Biochemist: The target is the N-terminal domain of a bacterial DnaA, the protein that starts chromosome replication. The sequence may cover just this one domain.
Target: MPNKTKTASGGKEGALWELQRVLSTEFSKYVLAHPELDVQIPDGAQIVFHMEDNPEFNRWARKVAHSQMAKNQPMIVIKVAGLSPVPPSRLINPQVDLSPAT
The binder is a nanobody, numbered here sequentially along its chain.
Starting binder: QVQLAETGGGLVQPGGARTLSCAASESIRSMELIGWYRQAPGKPRELVAEISRGGSTEYGDSLKGRFTISRDNAANTVNLQMNNLAPEDTALYYCNALVKGEFFSEYYWGQGTQVTVSS

The two are predicted to dock like this:
């Protein structure tokens, strides 16, 4: 019920949230591969992403981060030039049932 | 470690004007961004005004052109001129700066100064 009746701003804001999710996932993977970076990130920091050629996302991301910031939470900006192509799915022989749920 | 100190807050009559000042412990010209945010009780923190290193300014959507940000390089301060103040401008005003580091940029914040517009 709550997740299908209405979404704010339609597809534009949904695309911004999806990009945020992708960047967060990719940064987590990057940090796992680069422990020297992990020690530099303040504990509990709010991470704000900045993409070189995406000013709409950048403005939106800053606004969201500041609205969600806890008192005295460190806030850092990660500048990213872009994203590499999406790798293929890792699912092996999925069994998909397209029948309506009963 | 950047330290920011706000001054100029206090009680103001509706329609009045006030200037806030932010003093920085390091050169404000080297900061990627420096400016002001505010937070009213029960509301999220929002941008008021900021200046980039290159001198470009940005203002919050709700200000209706009543506020002006400027740098004073001699005093190493960033100032916010607020005109035609209204009760909805009552908030804690924070100076902030975005400072470039080796691996990432980081925000620094002042303690904030209260501006209260009496109704």
């Amino acid at each position: 019920m709550p997740n299908k009746t209405k979404t704010a701003s339609g597809g534009k804001e949904g695309a911004l949230w999806e990009l945020q999710r992708v960047l967060s996932t990719e940064f987590s993977k990057y940090v796992l591969a680069h422990p020297e970076l992990d020690v530099q990130i303040p504990d509990g920091a709010q991470i704000v992403f900045h993409m070189e050629d995406n000013p709409e996302f950048n403005r939106w991301a800053r606004k969201v981060a500041h609205s969600q910031m806890a008192k005295n939470q460190p806030m850092i900006v990660i500048k990213v030039a872009g994203l590499s192509p999406v790798p293929p799915s890792r699912l092996i022989n999925p069994q998909v049932d397209l029948s309506p749920a009963t | 470690q950047v330290q920011l100190a706000e001054t100029g807050g206090g009680l103001v009559q509706p329609g009045g004007a006030r200037t806030l000042s932010c003093a920085a412990s390091e050169s404000i010209r080297s900061m990627e961004l420096i400016g002001w945010y505010r937070q009213a009780p029960g509301k999220p923190r929002e941008l008021v005004a900021e200046i980039s290193r290159g001198g470009s300014t940005e203002y919050g959507d709700s200000l209706k052109g009543r506020f002006t940000i400027s740098r004073d390089n001699a005093a190493n301060t960033v100032n916010l001129q607020m005109n035609n103040l209204a009760p909805e401008d009552t908030a804690l005003y924070y100076c902030n700066a975005l400072v470039k580091g080796e691996f990432f940029s980081e925000y620094y914040w002042g303690q904030g100064t209260q501006v209260t517009v009496s109704s």
What does the site look like?

Structural biologist: It has two characters. Helix residues R59, R62 and K63, together with K79 on a strand, make it strongly basic. L37, I41, P42, I76, V77 and I78 give it a greasy surface, with Q40, H66 and M75 close by. Everything we discuss, structures and outcomes alike, is computed: each effect is a structure prediction model's judgment of the interface, and no experiment has confirmed any of it.

Biochemist: Then take the first round, a substitution in the long CDR3 loop. Statement: F104Y would impair recognition of the target. True?

Structural biologist: Not true; predicted recognition stays about steady, so the incumbent remains the starting design. F104 lies against the target's Q40, I41, P42, I76 and I78. Y104 keeps Q40, P42 and I76 and adds a side-chain hydrogen bond to the backbone of Q40. Probably the retained aromatic ring and the new polar contact offset the contacts that go.

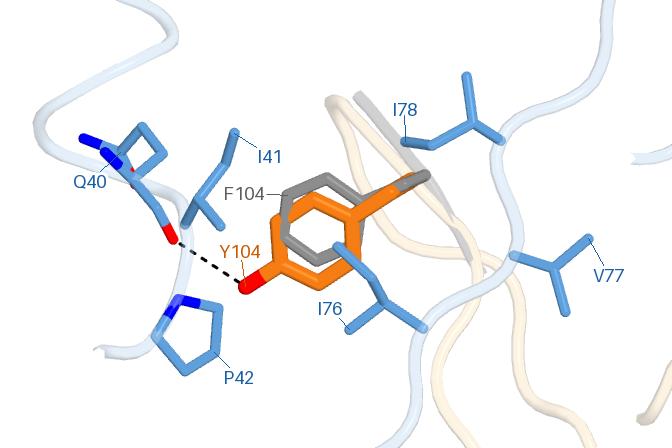
F104Y in close-up, with the old side chain in gray, the new one in orange and target residues, including Q40, P42 and I76, in blue. The close-ups each come from a single predicted structure, whose polar contacts are dashed; the text counts only contacts that most of the models share.

Biochemist: Next, a pair: E32W in CDR1 and E58D in CDR2. Is it likely to make the binder stickier toward the target?

Structural biologist: No, it is predicted to be far less sticky, and the incumbent stays. E32 forms a salt bridge with the target's K79, and E58 forms one with R62. With both changed, the model cannot place the interface with confidence. Tryptophan has no negative charge to offer K79, which may matter. Aspartate keeps its charge on a shorter side chain, but the pair doesn't show how much either change contributes.

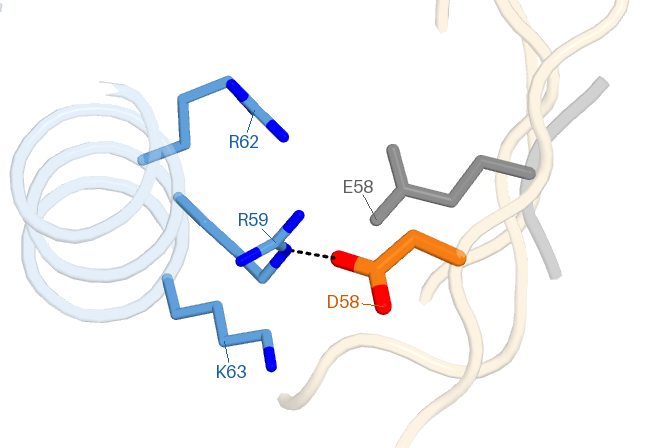
E58D in close-up, with target residues R59, R62 and K63.

Biochemist: Two more CDR3 positions now, L98A with S105T. Is it correct to say that this variant outperforms the incumbent in binding the target?

Structural biologist: Incorrect; it is predicted to underperform badly, and nothing is carried forward. L98 rests against V77, and the backbone of S105 hydrogen-bonds with the backbone of V77. Neither contact can be read reliably in the variant. Alanine is smaller and would cover less of V77, a plausible part of the loss, though the two substitutions can't be separated.

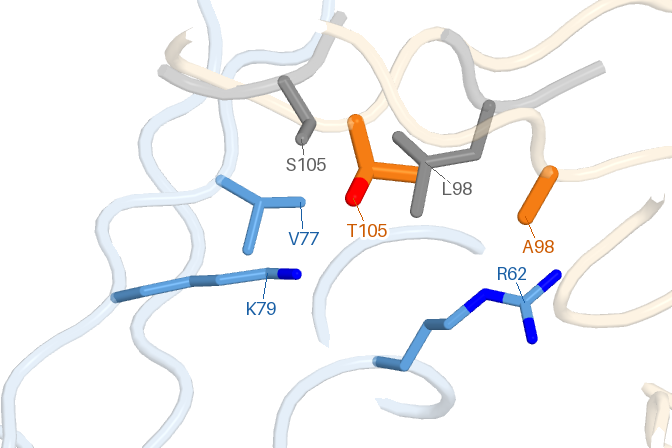
S105T and L98A in close-up, with target residues R62, V77 and K79.

Biochemist: Position 98 again, this time with 104: L98Y plus F104I. Answer with up, down, or flat: how does the variant affect binding?

Structural biologist: Down, and by a wide margin in the prediction, so the incumbent holds. The old leucine sits on V77, and the old phenylalanine spans Q40, I41, P42, I76 and I78. The new residues have no trustworthy placement. Both are still largely apolar, so greasiness alone seems not to be enough; shape and size may count too. Which substitution does the harm is unresolved.

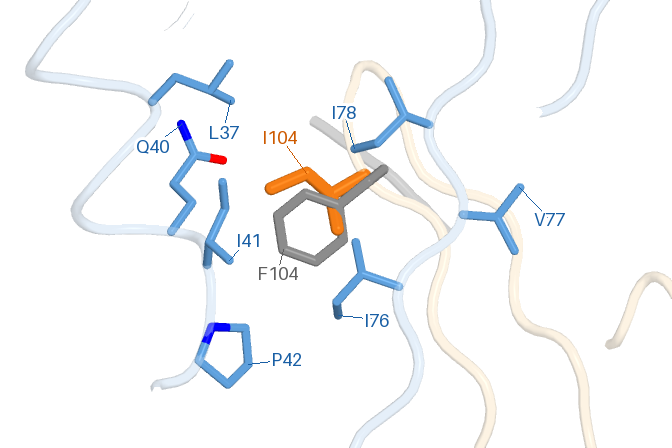
F104I in close-up, with target residues including L37, Q40, I41, P42 and I76.

Biochemist: Let's have position 98 alone. Say we engineered L98K into the binder. Gain, loss, or no real change in binding?

Structural biologist: A large loss, by prediction, and the incumbent is unchanged. Here the blame is clear, because only one residue differs. L98 makes an apolar contact with V77, and the model finds no dependable pose once lysine replaces it. A likely reason is that a charged side chain suits a greasy neighbor poorly, and this one also brings positive charge to an already basic site.

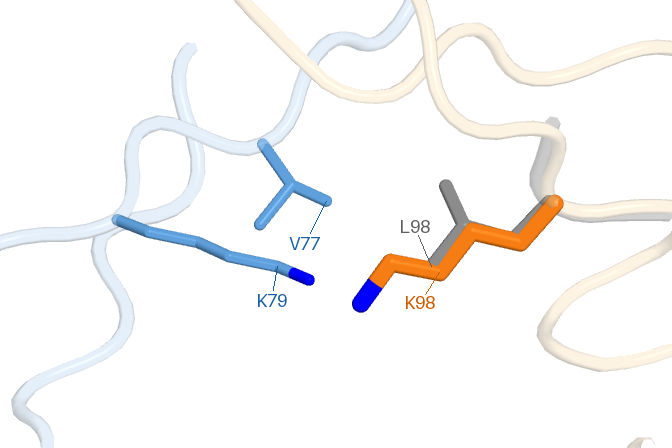
L98K laid onto the earlier design's pose, with target residues V77 and K79.

Biochemist: Now E32D in CDR1 with F103N in CDR3. Is the variant predicted to be the better binder here?

Structural biologist: No, it is predicted to be far worse, and the incumbent stays put. E32 pairs with K79, while F103 covers L37 and Q40. Neither replacement gets a confident position. Asparagine is small and polar, so it would be a weak substitute for a ring against L37. Aspartate at least keeps the negative charge, but the test doesn't tell us whether its shorter reach is harmful.

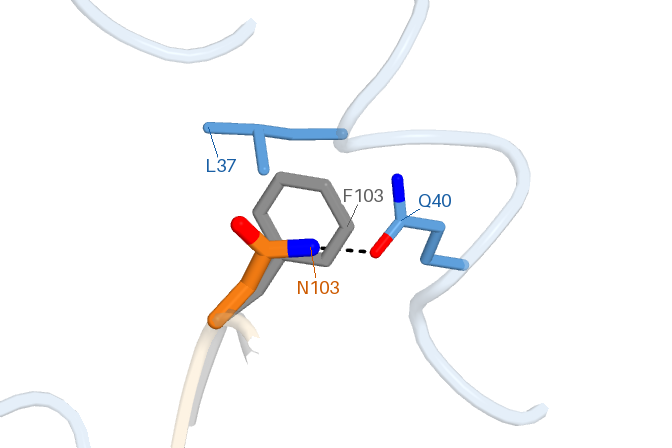
F103N in close-up, with target residues L37 and Q40.

Biochemist: Back to the tip of CDR3, with F104L and E106K together. Statement: this pair would impair recognition of the target. True?

Structural biologist: True; recognition is predicted to be severely impaired, and the incumbent goes on as before. F104 covers the Q40 to P42 stretch plus I76 and I78, and E106 lies along I76. After the change, the model is unsure of the whole arrangement. Leucine lacks the aromatic ring, and lysine adds positive charge to a basic surface. Either could contribute, but neither is isolated.

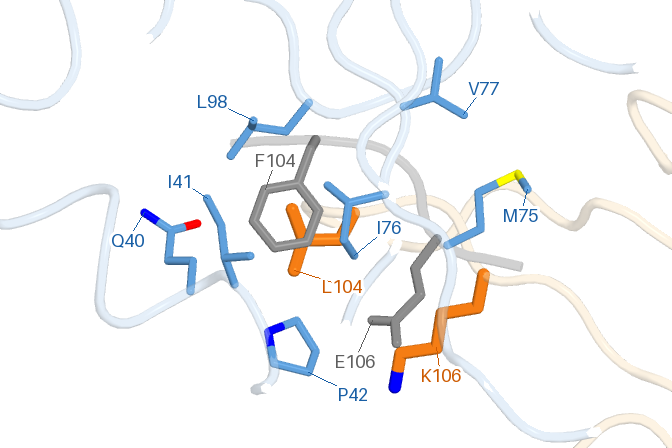
F104L and E106K in close-up, with target residues including Q40, I41, P42, I76 and V77.

Biochemist: Same loop, different chemistry: E102P and E106M. Is it likely to make the binder stickier toward the target?

Structural biologist: No, it is likely about as sticky as before, according to the prediction, so neither substitution is kept. Position 102 holds no lasting contact with the target before or after. At 106, glutamate touches I76, while methionine touches both I76 and P42. An apolar side chain fits those neighbors, yet the added contact brings no visible benefit in this pairing.

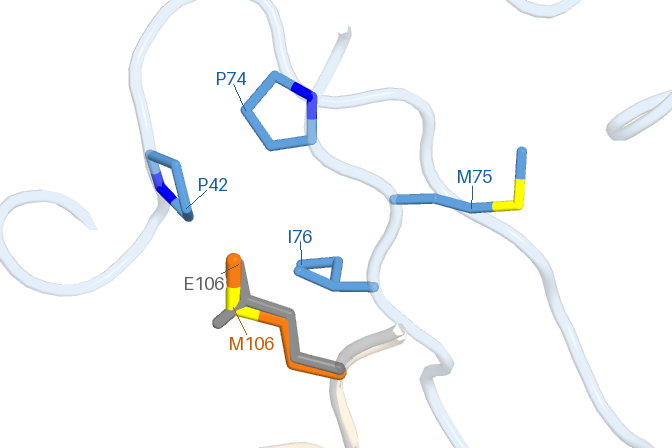
E106M in close-up, with target residues P42, P74, M75 and I76.

Biochemist: L33W in CDR1 with Y107M in CDR3. Is it correct to say that this variant outperforms the incumbent in binding the target?

Structural biologist: Incorrect; a steep drop is predicted, and the incumbent survives. L33 only grazes R62. Y107 does much more: its side chain lies against H66, M75 and V77, and its backbone hydrogen-bonds with that of M75. The variant's interface can't be placed reliably. Methionine is apolar but has no ring, which may cost contact here, though L33W could share the blame.

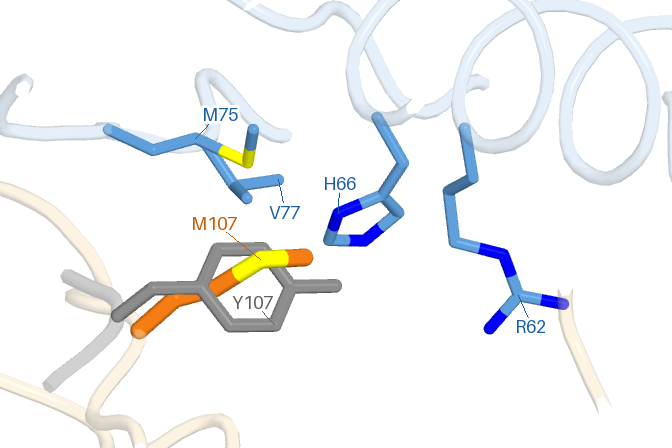
Y107M in close-up, with target residues R62, H66, M75 and V77.

Biochemist: Position 33 once more, now with 98: L33K and L98T. Answer with up, down, or flat: how does the variant affect binding?

Structural biologist: Down, and strongly, in the model's estimate. The incumbent is still the starting design. L33 has its light touch on R62, and L98 its apolar contact with V77; neither new side chain gets a believable position. Lysine near R62 would set positive against positive, and threonine is smaller and more polar than leucine. Both are plausible costs that this round can't rank.

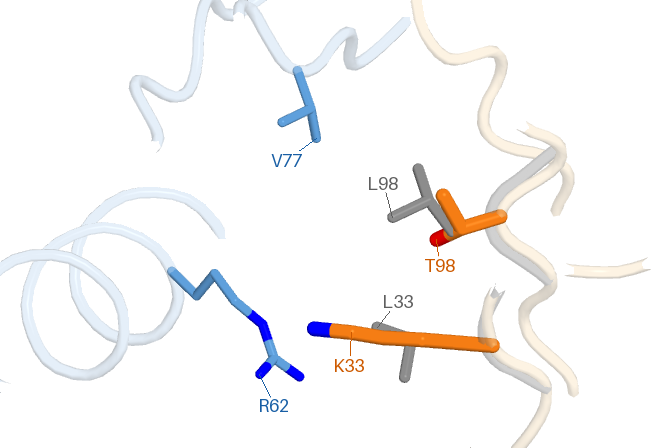
L98T and L33K laid onto the earlier design's pose, with target residues R62 and V77.

Biochemist: F104L returns, with S105T beside it. Say we engineered both into the binder. Gain, loss, or no real change in binding?

Structural biologist: Loss, and a heavy one by prediction, so neither is adopted. F104 has its broad contact with Q40, I41, P42, I76 and I78, and the backbone of S105 bonds to that of V77. The model can't settle on a pose for the variant. Losing the ring at 104 is again a possible reason, but both residues have now failed only in company.

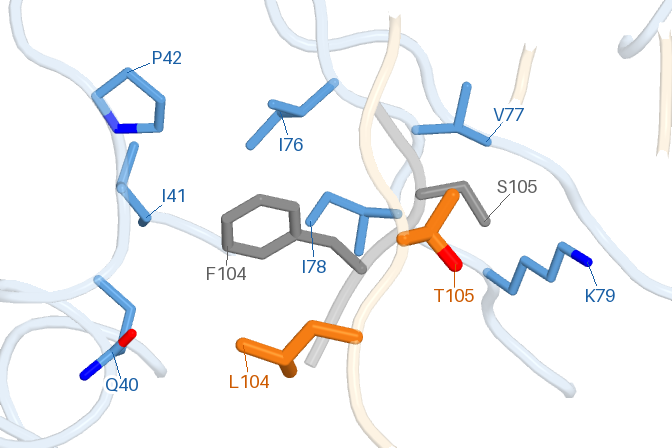
F104L and S105T laid onto the earlier design's pose, with target residues including Q40, I41, P42, I76 and V77.

Biochemist: A single substitution in CDR3, K100E. Is the variant predicted to be the better binder here?

Structural biologist: Yes, it is predicted to be better, and K100E joins the incumbent. Neither the old lysine nor the new glutamate holds a lasting contact with the target, so contacts don't explain the gain. One tentative reading is charge: swapping positive for negative should suit a basic site, even at a distance.

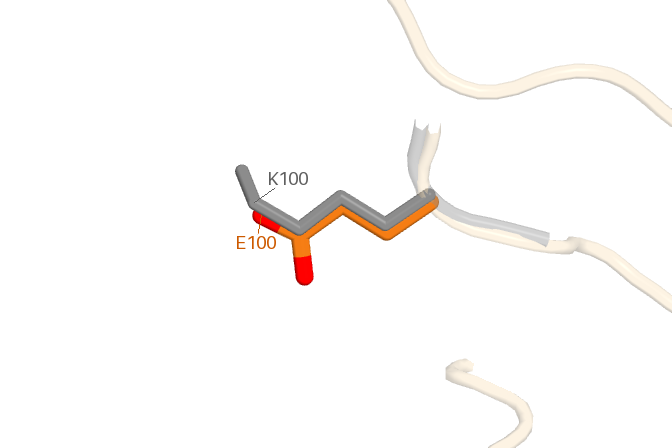
K100E in close-up, with no target residue near enough to be drawn.

Biochemist: With K100E in place, consider two CDR2 substitutions, E50L and E58Y. Statement: they would impair recognition of the target. True?

Structural biologist: True; a large loss of recognition is predicted, and the incumbent keeps both glutamates. E50 forms a salt bridge with R62, and in this incumbent E58 forms them with both R59 and R62. Leucine and tyrosine carry no negative charge to answer those arginines, the likeliest cause of the collapse in confidence. The pair doesn't reveal which glutamate matters more.

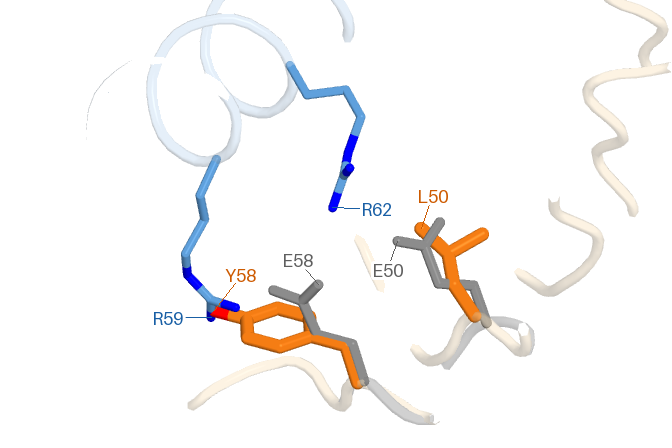
E58Y and E50L laid onto the earlier design's pose, with target residues R59 and R62.

Biochemist: Another CDR2 position, T57L. Is it likely to make the binder stickier toward the target?

Structural biologist: No, stickiness is predicted to be about unchanged, and T57 stays. Neither threonine nor leucine makes a lasting contact with the target, which fits the flat result.

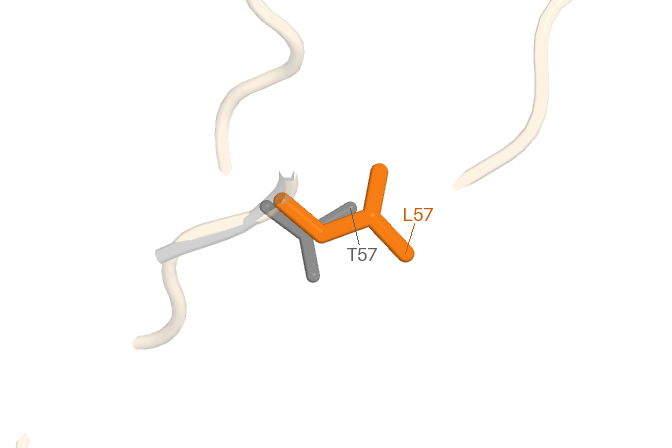
T57L in close-up, with no target residue near enough to be drawn.

Biochemist: E32T in CDR1 with S105P in CDR3. Is it correct to say that this variant outperforms the incumbent in binding the target?

Structural biologist: Incorrect; it is predicted to fall far behind, and the incumbent is untouched. E32 has its salt bridge to K79, and S105 its backbone hydrogen bond with V77. Neither can be located confidently afterward. Threonine has no charge for K79, and proline lacks the backbone N-H that other residues have. Either may hurt, but they are tested only together.

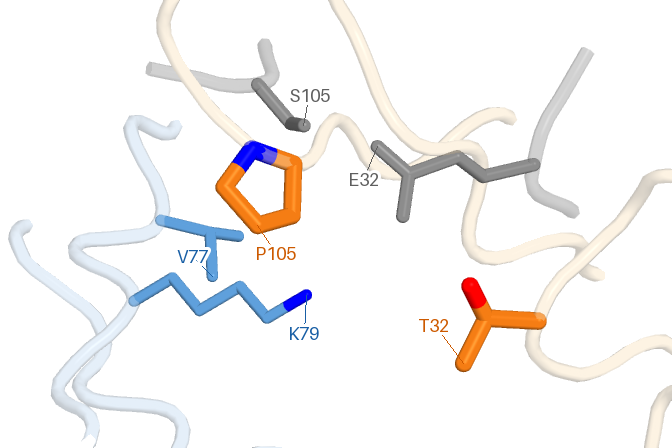
S105P and E32T in close-up, with target residues V77 and K79.

Biochemist: Y107L, on its own this time. Answer with up, down, or flat: how does the variant affect binding?

Structural biologist: Down, by a large predicted margin, so Y107 remains. The tyrosine lies against R62, H66, M75 and V77, while its backbone bonds to that of M75. With leucine, the pose is no longer dependable. Since nothing else changes, the loss belongs to this position. Leucine is apolar but lacks the aromatic ring and the hydroxyl, and probably can't replace what tyrosine does.

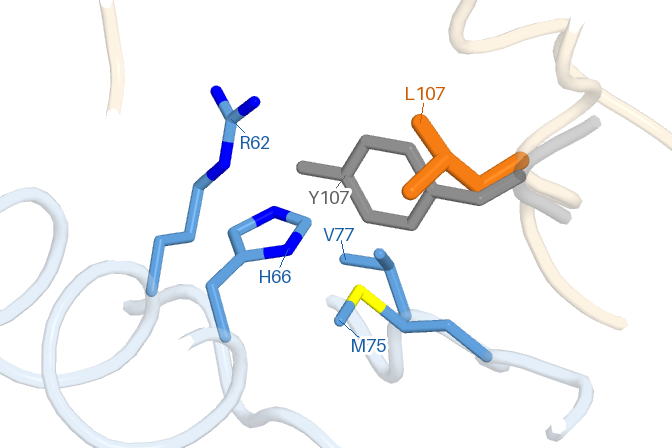
Y107L in close-up, with target residues R62, H66, M75 and V77.

Biochemist: G101L together with E106M, both in CDR3. Say we engineered them into the binder. Gain, loss, or no real change in binding?

Structural biologist: A gain, by prediction, and both join K100E in the incumbent. Position 101 has no lasting target contact either way, and 106 stays against I76 as glutamate gives way to methionine. An apolar side chain should suit isoleucine better than a charged one. Still, E106M looked neutral alongside E102P, so the credit can't be assigned to it, or to G101L.

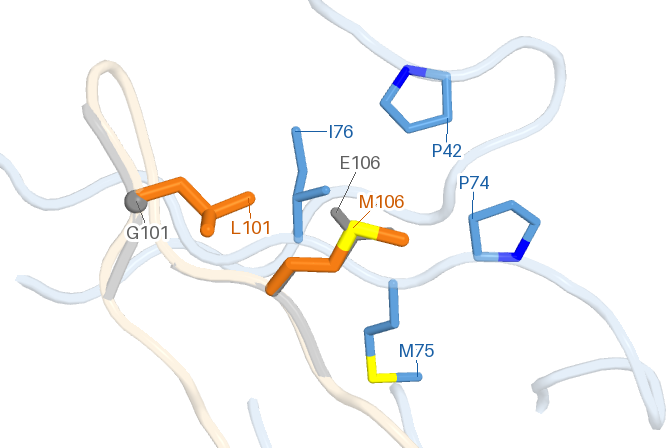
E106M and G101L in close-up, with target residues P42, P74, M75 and I76.

Biochemist: T57L again, now on this newer incumbent. Is the variant predicted to be the better binder here?

Structural biologist: No, it is predicted to be comparable, and threonine stays. As before, neither side chain has a lasting contact with the target, so the position appears indifferent to this change in both backgrounds.

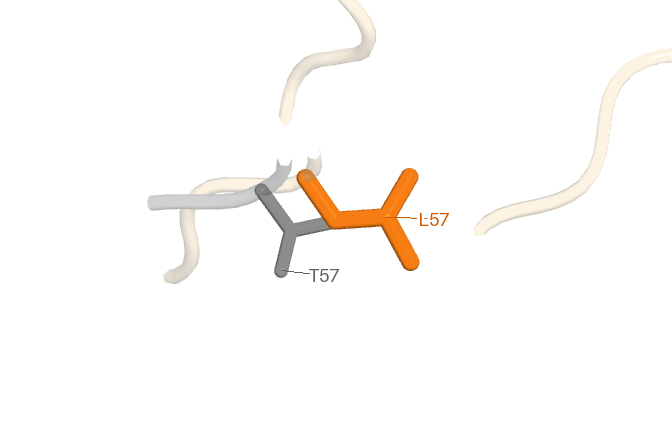
T57L in close-up on the newer incumbent, with no target residue near enough to be drawn.

Biochemist: R53K in CDR2 and N96S in CDR3. Statement: this pair would impair recognition of the target. True?

Structural biologist: Not true; recognition is predicted to improve, and both are carried forward. Position 53 has no lasting contact before or after, and its positive charge is kept. N96 makes a faint contact with H66 that serine doesn't hold. The contacts therefore don't explain the gain, and the two substitutions can't be told apart.

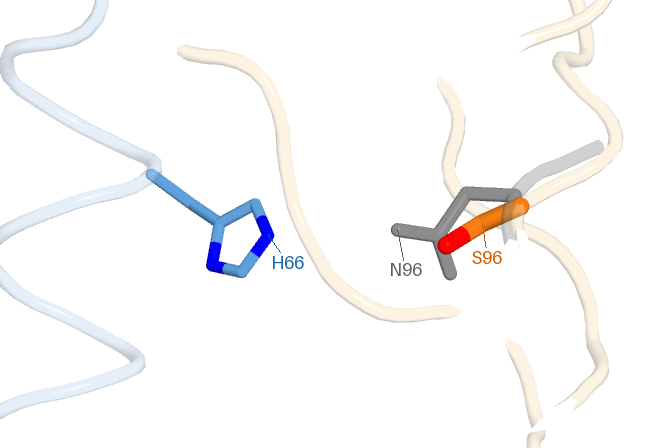
N96S in close-up, with target residue H66.

Biochemist: So which design stands at the end?

Structural biologist: The one carrying R53K, N96S, K100E, G101L and E106M. It is predicted to be far better than the starting design, with a confident interface, though whether it really binds is unknown.
Final binder: QVQLAETGGGLVQPGGARTLSCAASESIRSMELIGWYRQAPGKPRELVAEISKGGSTEYGDSLKGRFTISRDNAANTVNLQMNNLAPEDTALYYCSALVELEFFSMYYWGQGTQVTVSS

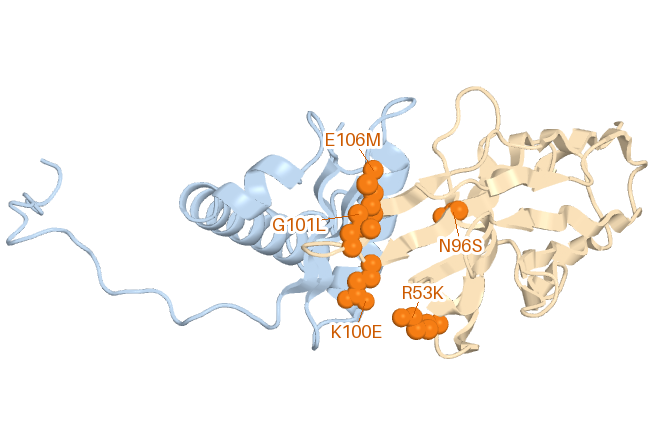
The whole final complex, with the target in pale blue, the binder in pale orange and the side chains that differ from the start as orange spheres.

Biochemist: What does this target want from a binder?

Structural biologist: First, the predictions favor negative charge facing the basic patch: E32 toward K79, and E50 and E58 toward R59 and R62. Every replacement tried there does far worse, including the shorter aspartate at 32 and 58, but always in pairs, so no single glutamate is proven essential even in the model. K100E hints that acidic residues may help without direct contact.

Second, they favor well-fitted apolar and aromatic side chains in CDR3. Leucine at 98 meets V77; lysine fails there alone, and alanine, tyrosine and threonine fail in pairs. Position 104 wants an aromatic ring: tyrosine matches phenylalanine, while isoleucine and leucine appear only in losing pairs. Tyrosine at 107 looks hard to replace, since leucine alone is costly. F103 covers L37 and Q40, though its one replacement, asparagine, is tested only alongside E32D. At 106, methionine is acceptable and sits in the best design, whereas lysine appears only in a failed pair.

Third, keep the backbone hydrogen bonds from 105 and 107 to V77 and M75. Threonine and proline at 105 both coincide with large losses, again never alone. The framework residues Y37, P44 and W109 also touch the helix side around H66 and S67, but no round tests them.

What to avoid, then, is positive charge against the greasy strand, loss of the acidic residues facing the arginines and K79, and the assumption that any greasy residue will do where a particular shape already fits. Position 57 matters little for the one change tried. The gains from R53K with N96S, and from G101L with E106M, are best treated as useful pairs whose cause is still open.